# Tuning a minibinder against a Leptospira AraC family regulator

The target is an AraC family transcriptional regulator from Leptospira, possibly just one domain of it.

Target sequence: MNLADHSFTNAIRRFCGNLLPQTLNLDKEDSFKDVPPPDPAQNEIYLKVLRNVDFENVEFRINEFLSKKGFKDEELRLLDFAAELGLSLHQASYYLNKNLKTTFTDFMNFNRLEEAKRLIFENGKKFNLLEICYASGFNSLATFHRACRKFAKCTPKELRFEIIERKNEIRSISGYKNEI

Starting binder: QSILDAILNDEDNEDELWAMFDLEDAIKDQGFNDPAAKAKLRSLIEELGKKYGNKEKIESEFRDVLDQ

Here is the predicted structure of the unmutated complex.
């Protein structure tokens, strides 16, 4: 069975600069305008909470937050994240849930997991999993394990094995070291 | 500085550590109504408690699923 998960392989290749897959849910403006509201009360709530939100600016600020690895701050609260995006607390919560289809906790732990993957790829077995866990911004092994199970469908041990095996495969095929 | 951190650093017991977290999740997913999973979790806690000298501290990390 092959076949290293194509999604996993692509994540390694596009590790830097990529946003969560759901960030492109800012569809064309026509798509957003063409979706009829389910009922007046719900439509009024959307209009009130996200009124005047510049979604392109929010995406830019999310990318900026990710590029500086803001998720590594294990003390970061939703309020702090909202400030990073230029949103109120309520707007940030709503944006995450409705536009990105995620929660603040899942958003943070997904990105912490992506950081853990990068650290494993760059360092191989130089750092143990405890060091990887805390360097990525997780505050406990249980949270790290749960993120691995939820987003990678494996344990942290299996995750490291798969990344190291994939890295060695790439070096073997290319005939020289991967400089990145 | 959890006792679980020390267990992870001992590669001989890493698999047991991840198994305990899997059992914790399974117990929660079944509404805490999984006596077999609880029994296995207690067995791992007992085994590791003997090795690392503090069963009660290890058990406290899983109190939410064992004591309900």
């Amino acid at each position: 069975m092959n076949l290293a998960d194509h999604s996993f392989t692509n994540a390694i290749r596009r590790f830097c600069g990529n946003l969560l897959p759901q960030t492109l849910n800012l569809d064309k403006e026509d798509s957003f305008k063409d979706v009829p509201p389910p009922d007046p009360a719900q439509n009024e709530i959307y209009l009130k909470v996200l009124r005047n939100v510049d979604f392109e600016n929010v995406e830019f600020r999310i990318n900026e937050f990710l590029s500086k690895k803001g998720f590594k701050d294990e003390e970061l609260r939703l309020l702090d994240f909202a400030a990073e995006l230029g949103l109120s607390l309520h707007q940030a919560s709503y944006y995450l849930n409705k536009n990105l289809k995620t929660t603040f906790t899942d958003f943070m732990n997904f990105n912490r997991l992506e950081e853990a993957k990068r650290l494993i790829f760059e360092n191989g077995k130089k750092f143990n999993l405890l060091e990887i866990c805390y360097a990525s911004g997780f505050n406990s092994l249980a949270t790290f394990h749960r993120a691995c199970r939820k987003f990678a469908k494996c344990t942290p041990k299996e995750l490291r094995f798969e990344i190291i095996e994939r890295k060695n495969e790439i070096r073997s095929i290319s005939g020289y070291k991967n400089e990145i | 500085q959890s006792i679980l951190d020390a267990i992870l650093n001992d590669e001989d017991n890493e698999d047991e550590l991840w198994a305990m977290f899997d059992l914790e999740d399974a117990i929660k997913d079944q509404g805490f109504n999984d006596p077999a999973a609880k029994a296995k979790l207690r067995s791992l806690i007992e085994e590791l408690g003997k090795k690392y000298g503090n069963k009660e501290k290890i058990e406290s990390e899983f109190r939410d699923v064992l004591d309900q």

Every structure and every effect on binding described here was computed, not measured in an experiment.

## Around the target's L141 and K157

The first candidate carried F21->Y, in the binder's second helix, where the phenylalanine lay against the target's L141, A142 and H145. Computed binding went up, and this design became the baseline. The tyrosine kept the same partners while the binder's other contacts shifted: L4 reached target L141, W18 reached target L129 as L8 left it, and D5 traded target L130 and Y134 for a hydrogen bond to N128. No bond to the new hydroxyl appeared, so the gain may have come from this subtle reseating.

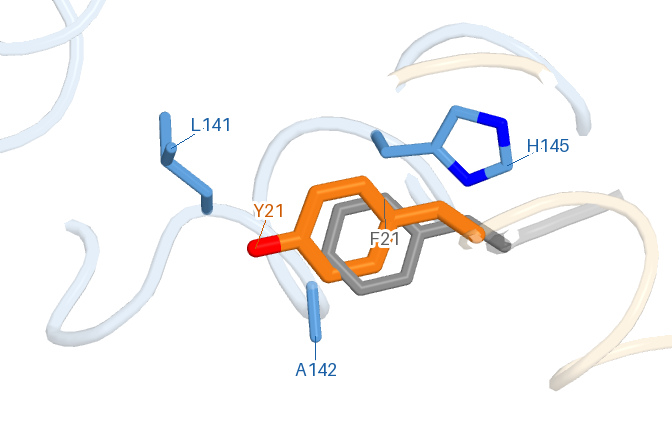
F21->Y beside target L141, A142 and H145, with the old side chain in gray, the new one in orange and target residues in blue. The close-ups each come from a single predicted structure, whose polar contacts are dashed; some don't hold up in repeat predictions, and the text doesn't count them.

Next came L4->R in the first helix, replacing a leucine that rested on target L141. The candidate was expected to be a much weaker binder, and it could not be placed on the target with confidence. A long, charged side chain was probably a poor partner for a nonpolar leucine.

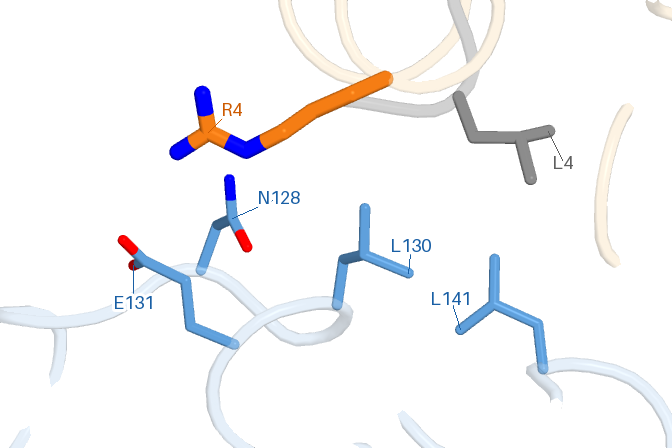
L4->R, overlaid on the baseline's pose near target N128, L130, E131 and L141.

E14->I changed a glutamate early in the second helix that lay against target K157. Computed binding fell sharply, with no reliable bound arrangement. Isoleucine is branched close to the backbone and uncharged, so it may have lacked both the reach and the attraction that glutamate offered the lysine.

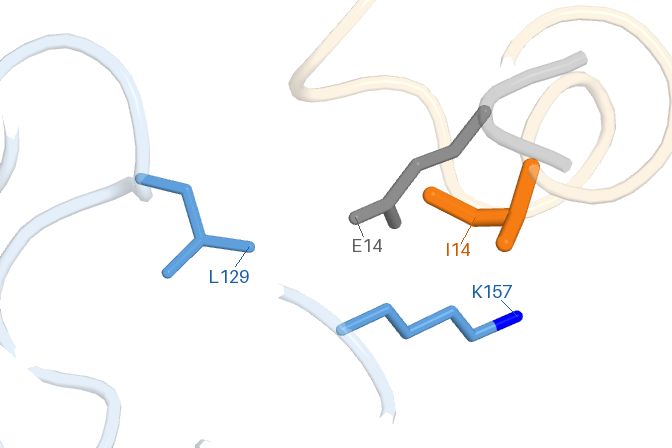
E14->I, overlaid on the baseline's pose near target L129 and K157.

E14->R put an arginine in the same spot beside target K157. A far weaker binder was predicted, again with an uncertain position on the target. Arginine has ample length, but its positive charge would be expected to repel the lysine.

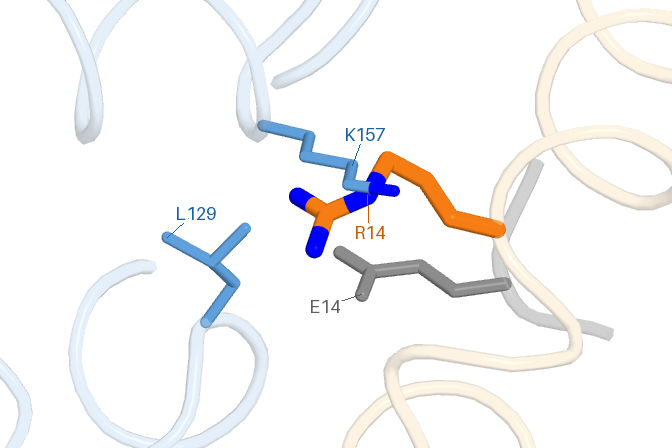
E14->R, overlaid on the baseline's pose near target L129 and K157.

D5->Y/E14->Q altered both helices, replacing the aspartate that hydrogen-bonded to target N128 and the glutamate next to target K157. Computed binding dropped steeply, and no trustworthy complex emerged. Glutamine keeps glutamate's shape without its charge, which fitted the idea that the charge mattered, but this pair alone could not show which change was responsible.

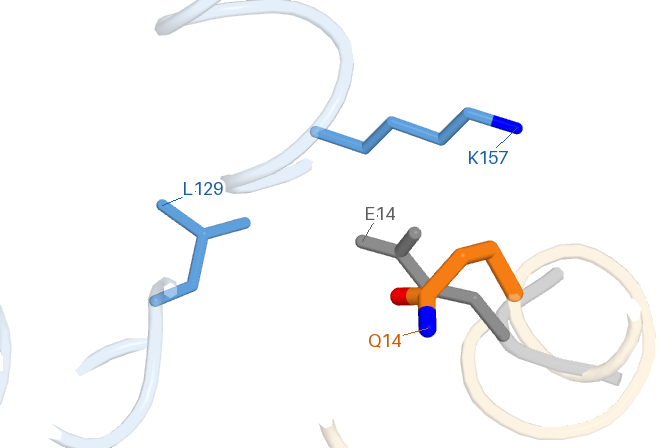
E14->Q from D5->Y/E14->Q, overlaid on the baseline's pose near target L129 and K157.

## Beside the target's H145 and R149

In the middle of the second helix, D22->Q replaced an aspartate that hydrogen-bonded to target H145 and formed a salt bridge with R149. This candidate was expected to bind far more weakly. The glutamine merely lay against R149, and the binder shifted. Its L8 moved from target L130 toward A142 and H145, its E11 met target K157, and its L4 and D5 lost their holds on target L141 and N128. The aspartate's polar bonds had probably helped fix the position of the whole binder.

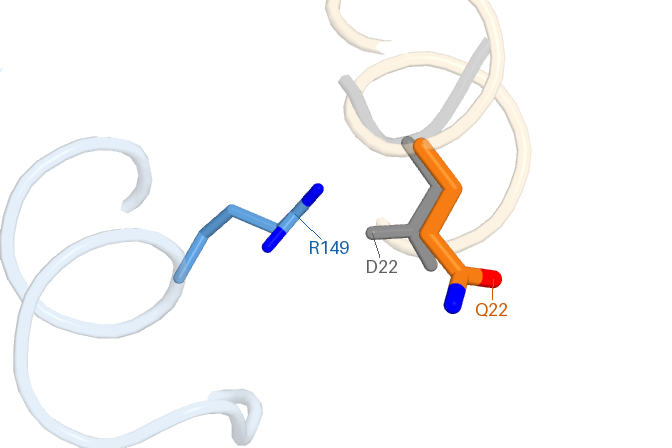
D22->Q beside target R149, with the baseline laid onto the candidate's pose.

D22->P/K28->D replaced that same aspartate, the partner of target H145 and R149, along with a second-helix lysine that sat near the like-charged target R146. Computed binding went down heavily, and the binder's placement was unresolved. Reversing the charge at 28 could in principle relieve repulsion, but proline cannot form a salt bridge and tends to break a helix. It was the likelier cause, though neither change was tested alone.

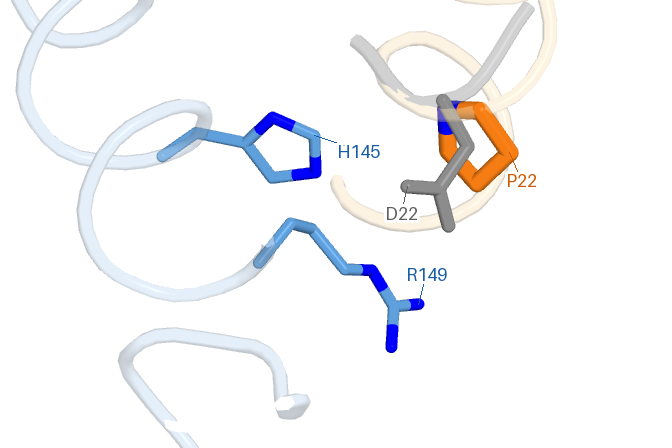
D22->P from D22->P/K28->D, overlaid on the baseline's pose near target H145 and R149.

## The first helix and the target's N128

D5->S shortened the first-helix residue that hydrogen-bonded to target N128. The result was expected to be a stronger binder and took over as the baseline. Serine preserved the hydrogen bond, and the binder's L8 regained contact with target L129. Shedding a negative charge near target E131 may have helped the helix settle.

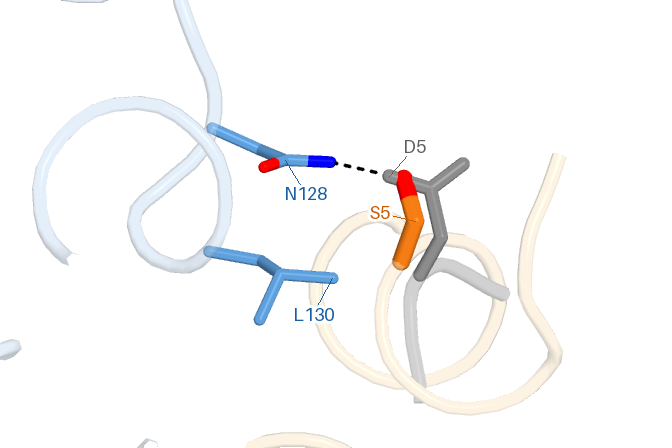
D5->S beside target N128 and L130.

S5->Y/E24->A then replaced that serine, bonded to target N128, and a second-helix glutamate that only grazed target A142. Computed binding rose again, and both changes were carried into the baseline. Y5 had a backbone hydrogen bond to N128 and spread across target N128, L130 and E131, while A24 made no lasting contact. The binder's W18 also moved from target L129 to T155. The tyrosine's broad coverage was a plausible source of the gain, but a contribution from A24 could not be excluded. In hindsight, E14->Q looked the more likely problem in the earlier pair that included Y5.

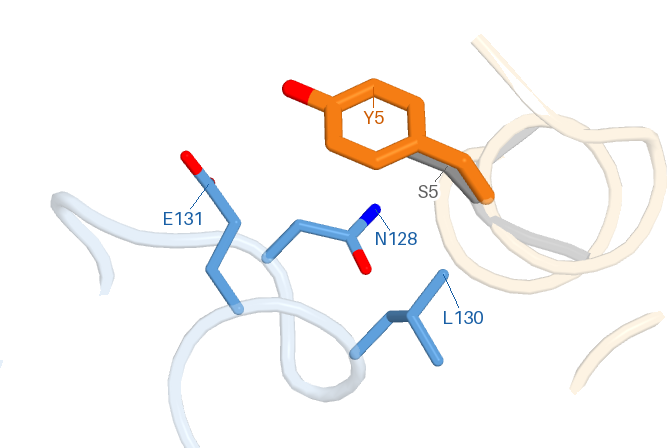
S5->Y from S5->Y/E24->A, beside target N128, L130 and E131.

## The second helix and the target's K157 and R146

E14->D kept the negative charge next to target K157 but shortened the side chain by one carbon. The candidate was expected to be a weaker binder. Yet D14 still lay against K157 and now formed a salt bridge with it. The binder's E11 also gained a salt bridge with target K125 and a backbone hydrogen bond to K157, and its W18 reached that lysine too. These contacts did not explain the decline. Taken together, the changes at 14 suggested that both glutamate's length and its charge mattered.

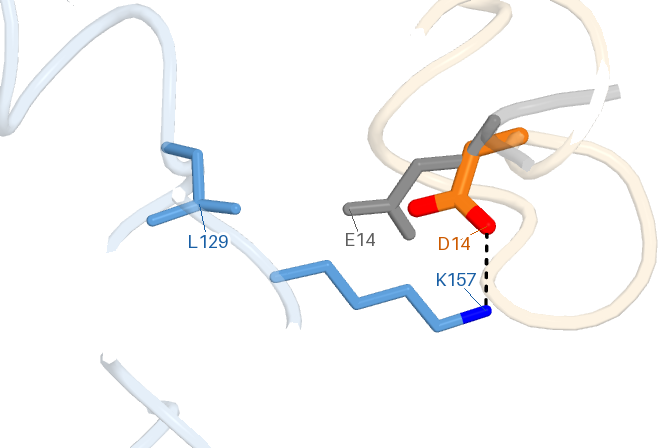
E14->D beside target L129 and K157.

Farther along the second helix, D29->G removed an aspartate that formed a salt bridge with target R146. Computed binding was essentially unchanged, and the baseline kept D29. The glycine had no steady contact with the target, and the binder's D25 packed less against R146. The lost bridge was probably worth little, as is common at the edge of an interface where water competes for charges, and D25 still offered the arginine a negative partner.

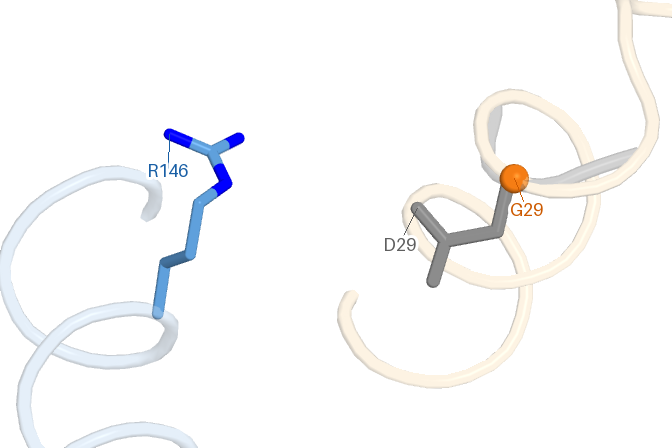
D29->G beside target R146.

## From the target's N128 to its L141 and H145

Y5->N/D15->L replaced the tyrosine covering target N128, L130 and E131, and a second-helix aspartate that lay against target K157 and formed a salt bridge with it. A much weaker binder was predicted. N5 hydrogen-bonded to N128 and touched L130 but did not reach E131, and the binder's N9 lost its own bond to N128. L15 stayed against K157 without the salt bridge. Reduced coverage at one site and lost charge pairing at the other could each have contributed.

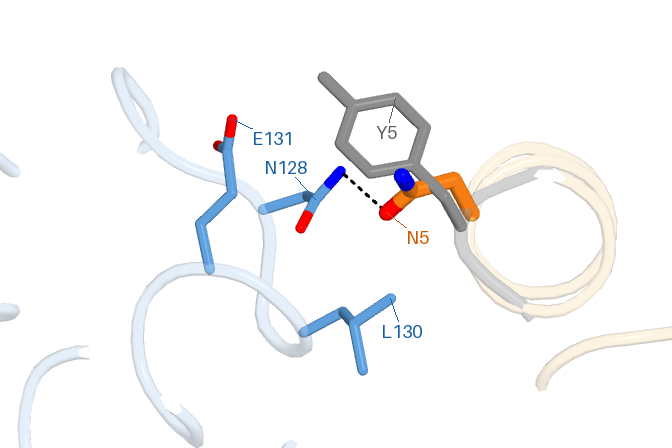
Y5->N from Y5->N/D15->L, beside target N128, L130 and E131.

L4->Q/L17->M changed a leucine in each helix, the first resting on target L141 and the second only brushing it. Computed binding went down. Both new side chains packed against L141, so the contacts alone did not account for the loss. A polar amide may have suited that surface less well than leucine, consistent with the arginine result at 4, but the methionine's effect could not be separated out.

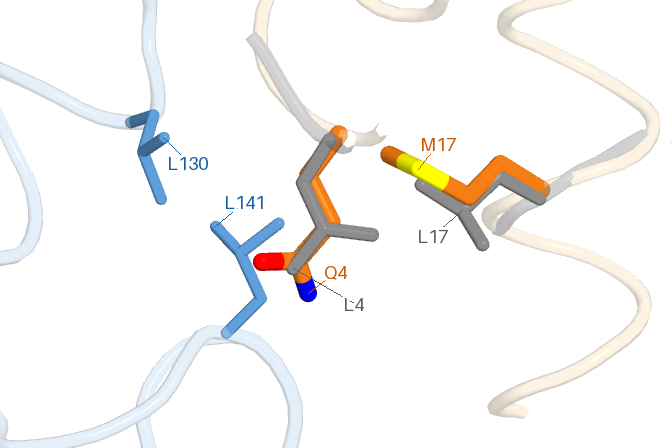
L4->Q/L17->M beside target L130 and L141.

Y5->M exchanged the ring lying over target N128, L130 and E131 for a flexible, nonpolar chain. The candidate was expected to bind about as well as the baseline, which retained Y5. Methionine kept the backbone hydrogen bond to N128 and covered the same residues, and the binder's L8 also touched N128. This suggested that the site needed neither an aromatic ring nor a hydroxyl, provided the side chain covered the surface.

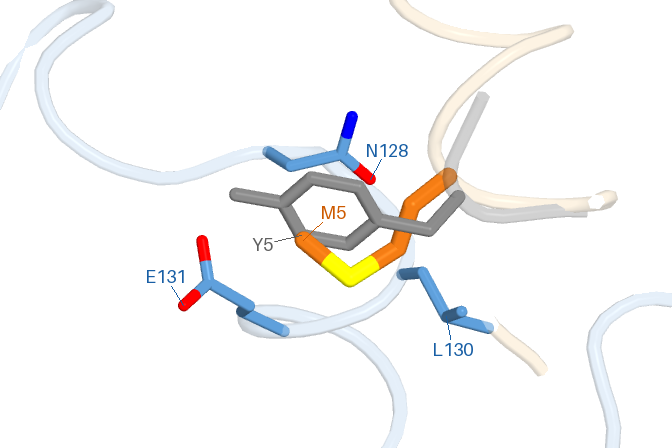
Y5->M beside target N128, L130 and E131.

Y21->R/D25->N altered neighboring turns of the second helix. The tyrosine had packed on target L141, A142 and H145, while the aspartate had hydrogen-bonded to H145 and lain against R146 in a salt bridge. Computed binding fell a long way, leaving no dependable model of the complex. The pair put a charge on a largely nonpolar patch and made the binder more positive opposite the target's arginines. Either change could have been damaging.

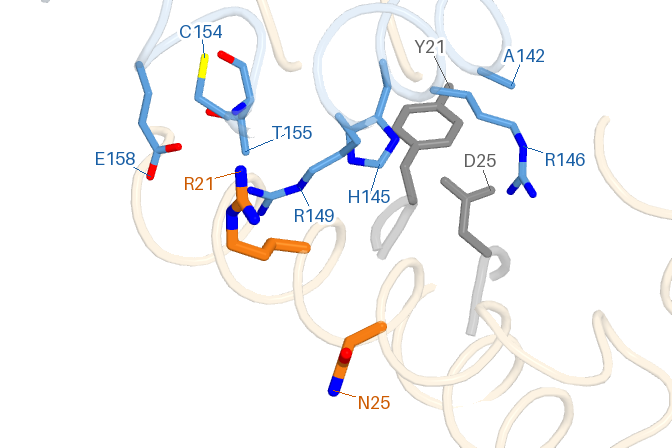
Y21->R/D25->N, overlaid on the baseline's pose near target A142, H145, R146 and R149.

L8->K replaced the first-helix leucine nestled among target L129, L130 and L141. It was expected to make a far weaker binder. The lysine left that cluster and only skimmed target N128, and the binder's Y5 lost its hold on N128 and L130. New contacts, from binder L4 to target L130 and a salt bridge from binder E14 to target R160, did not compensate. The cost of burying a charge among leucines probably dislodged the first helix.

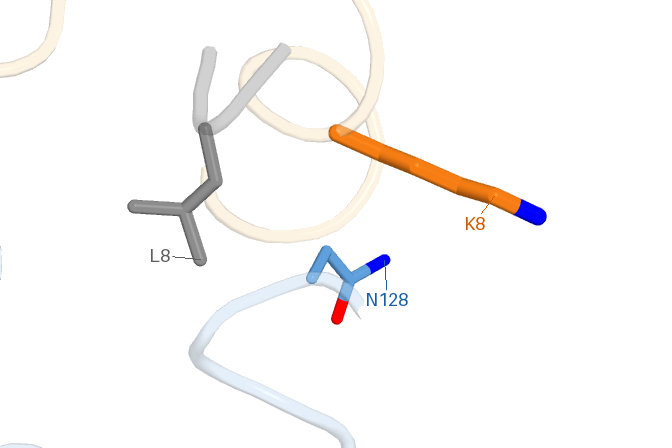
L8->K near target N128, with the baseline laid onto the candidate's pose.

L8->P/L17->V changed the same leucine among target L129, L130 and L141, together with the second-helix leucine at the fringe of L141. Computed binding went down sharply, and no convincing bound position was found. Proline would be expected to distort the first helix and fill less of the leucine cluster, although valine, itself a poor helix former, may have added to the loss.

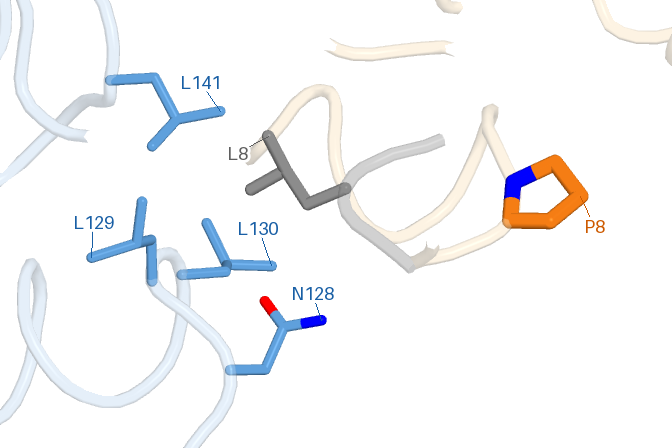
L8->P from L8->P/L17->V, overlaid on the baseline's pose near target N128, L129, L130 and L141.

## The interface as a whole

The best design was the baseline established by S5->Y/E24->A, which differed from the start by D5->Y/F21->Y/E24->A. It was expected to be a much stronger binder than the starting design, and its interface was predicted with confidence.

Best binder: QSILYAILNDEDNEDELWAMYDLADAIKDQGFNDPAAKAKLRSLIEELGKKYGNKEKIESEFRDVLDQ

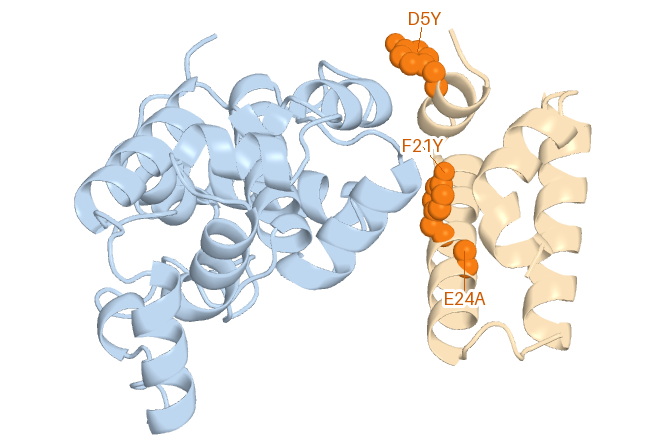
The whole final complex, with the target in pale blue, the binder in pale orange and the side chains that differ from the start as orange spheres.

The predictions favored a nonpolar center on the target's L129, L130 and L141, served by leucines at binder positions 4 and 8. Beside it, tyrosine was preferred to phenylalanine at binder position 21, against target L141, A142 and H145. Binder position 5 did best with an uncharged side chain large enough to cover target N128, L130 and E131, either tyrosine or methionine. The binder's W18, on target H145, T155 and P156, and N9, bonded to target N128, also belonged to the interface but were never varied.

Around that center, the predictions favored acidic binder residues facing the target's positive charges. The clearest cases were glutamate at 14 beside target K157 and aspartate at 22 between target H145 and R149. The binder's D15 and D25 appeared worth keeping, though they were changed only in pairs, while the salt bridge from its D29 was dispensable. The predictions argued against putting charged or polar residues on the leucine patch, placing proline in the contacting helices, and neutralizing, reversing or shortening the key acidic side chains.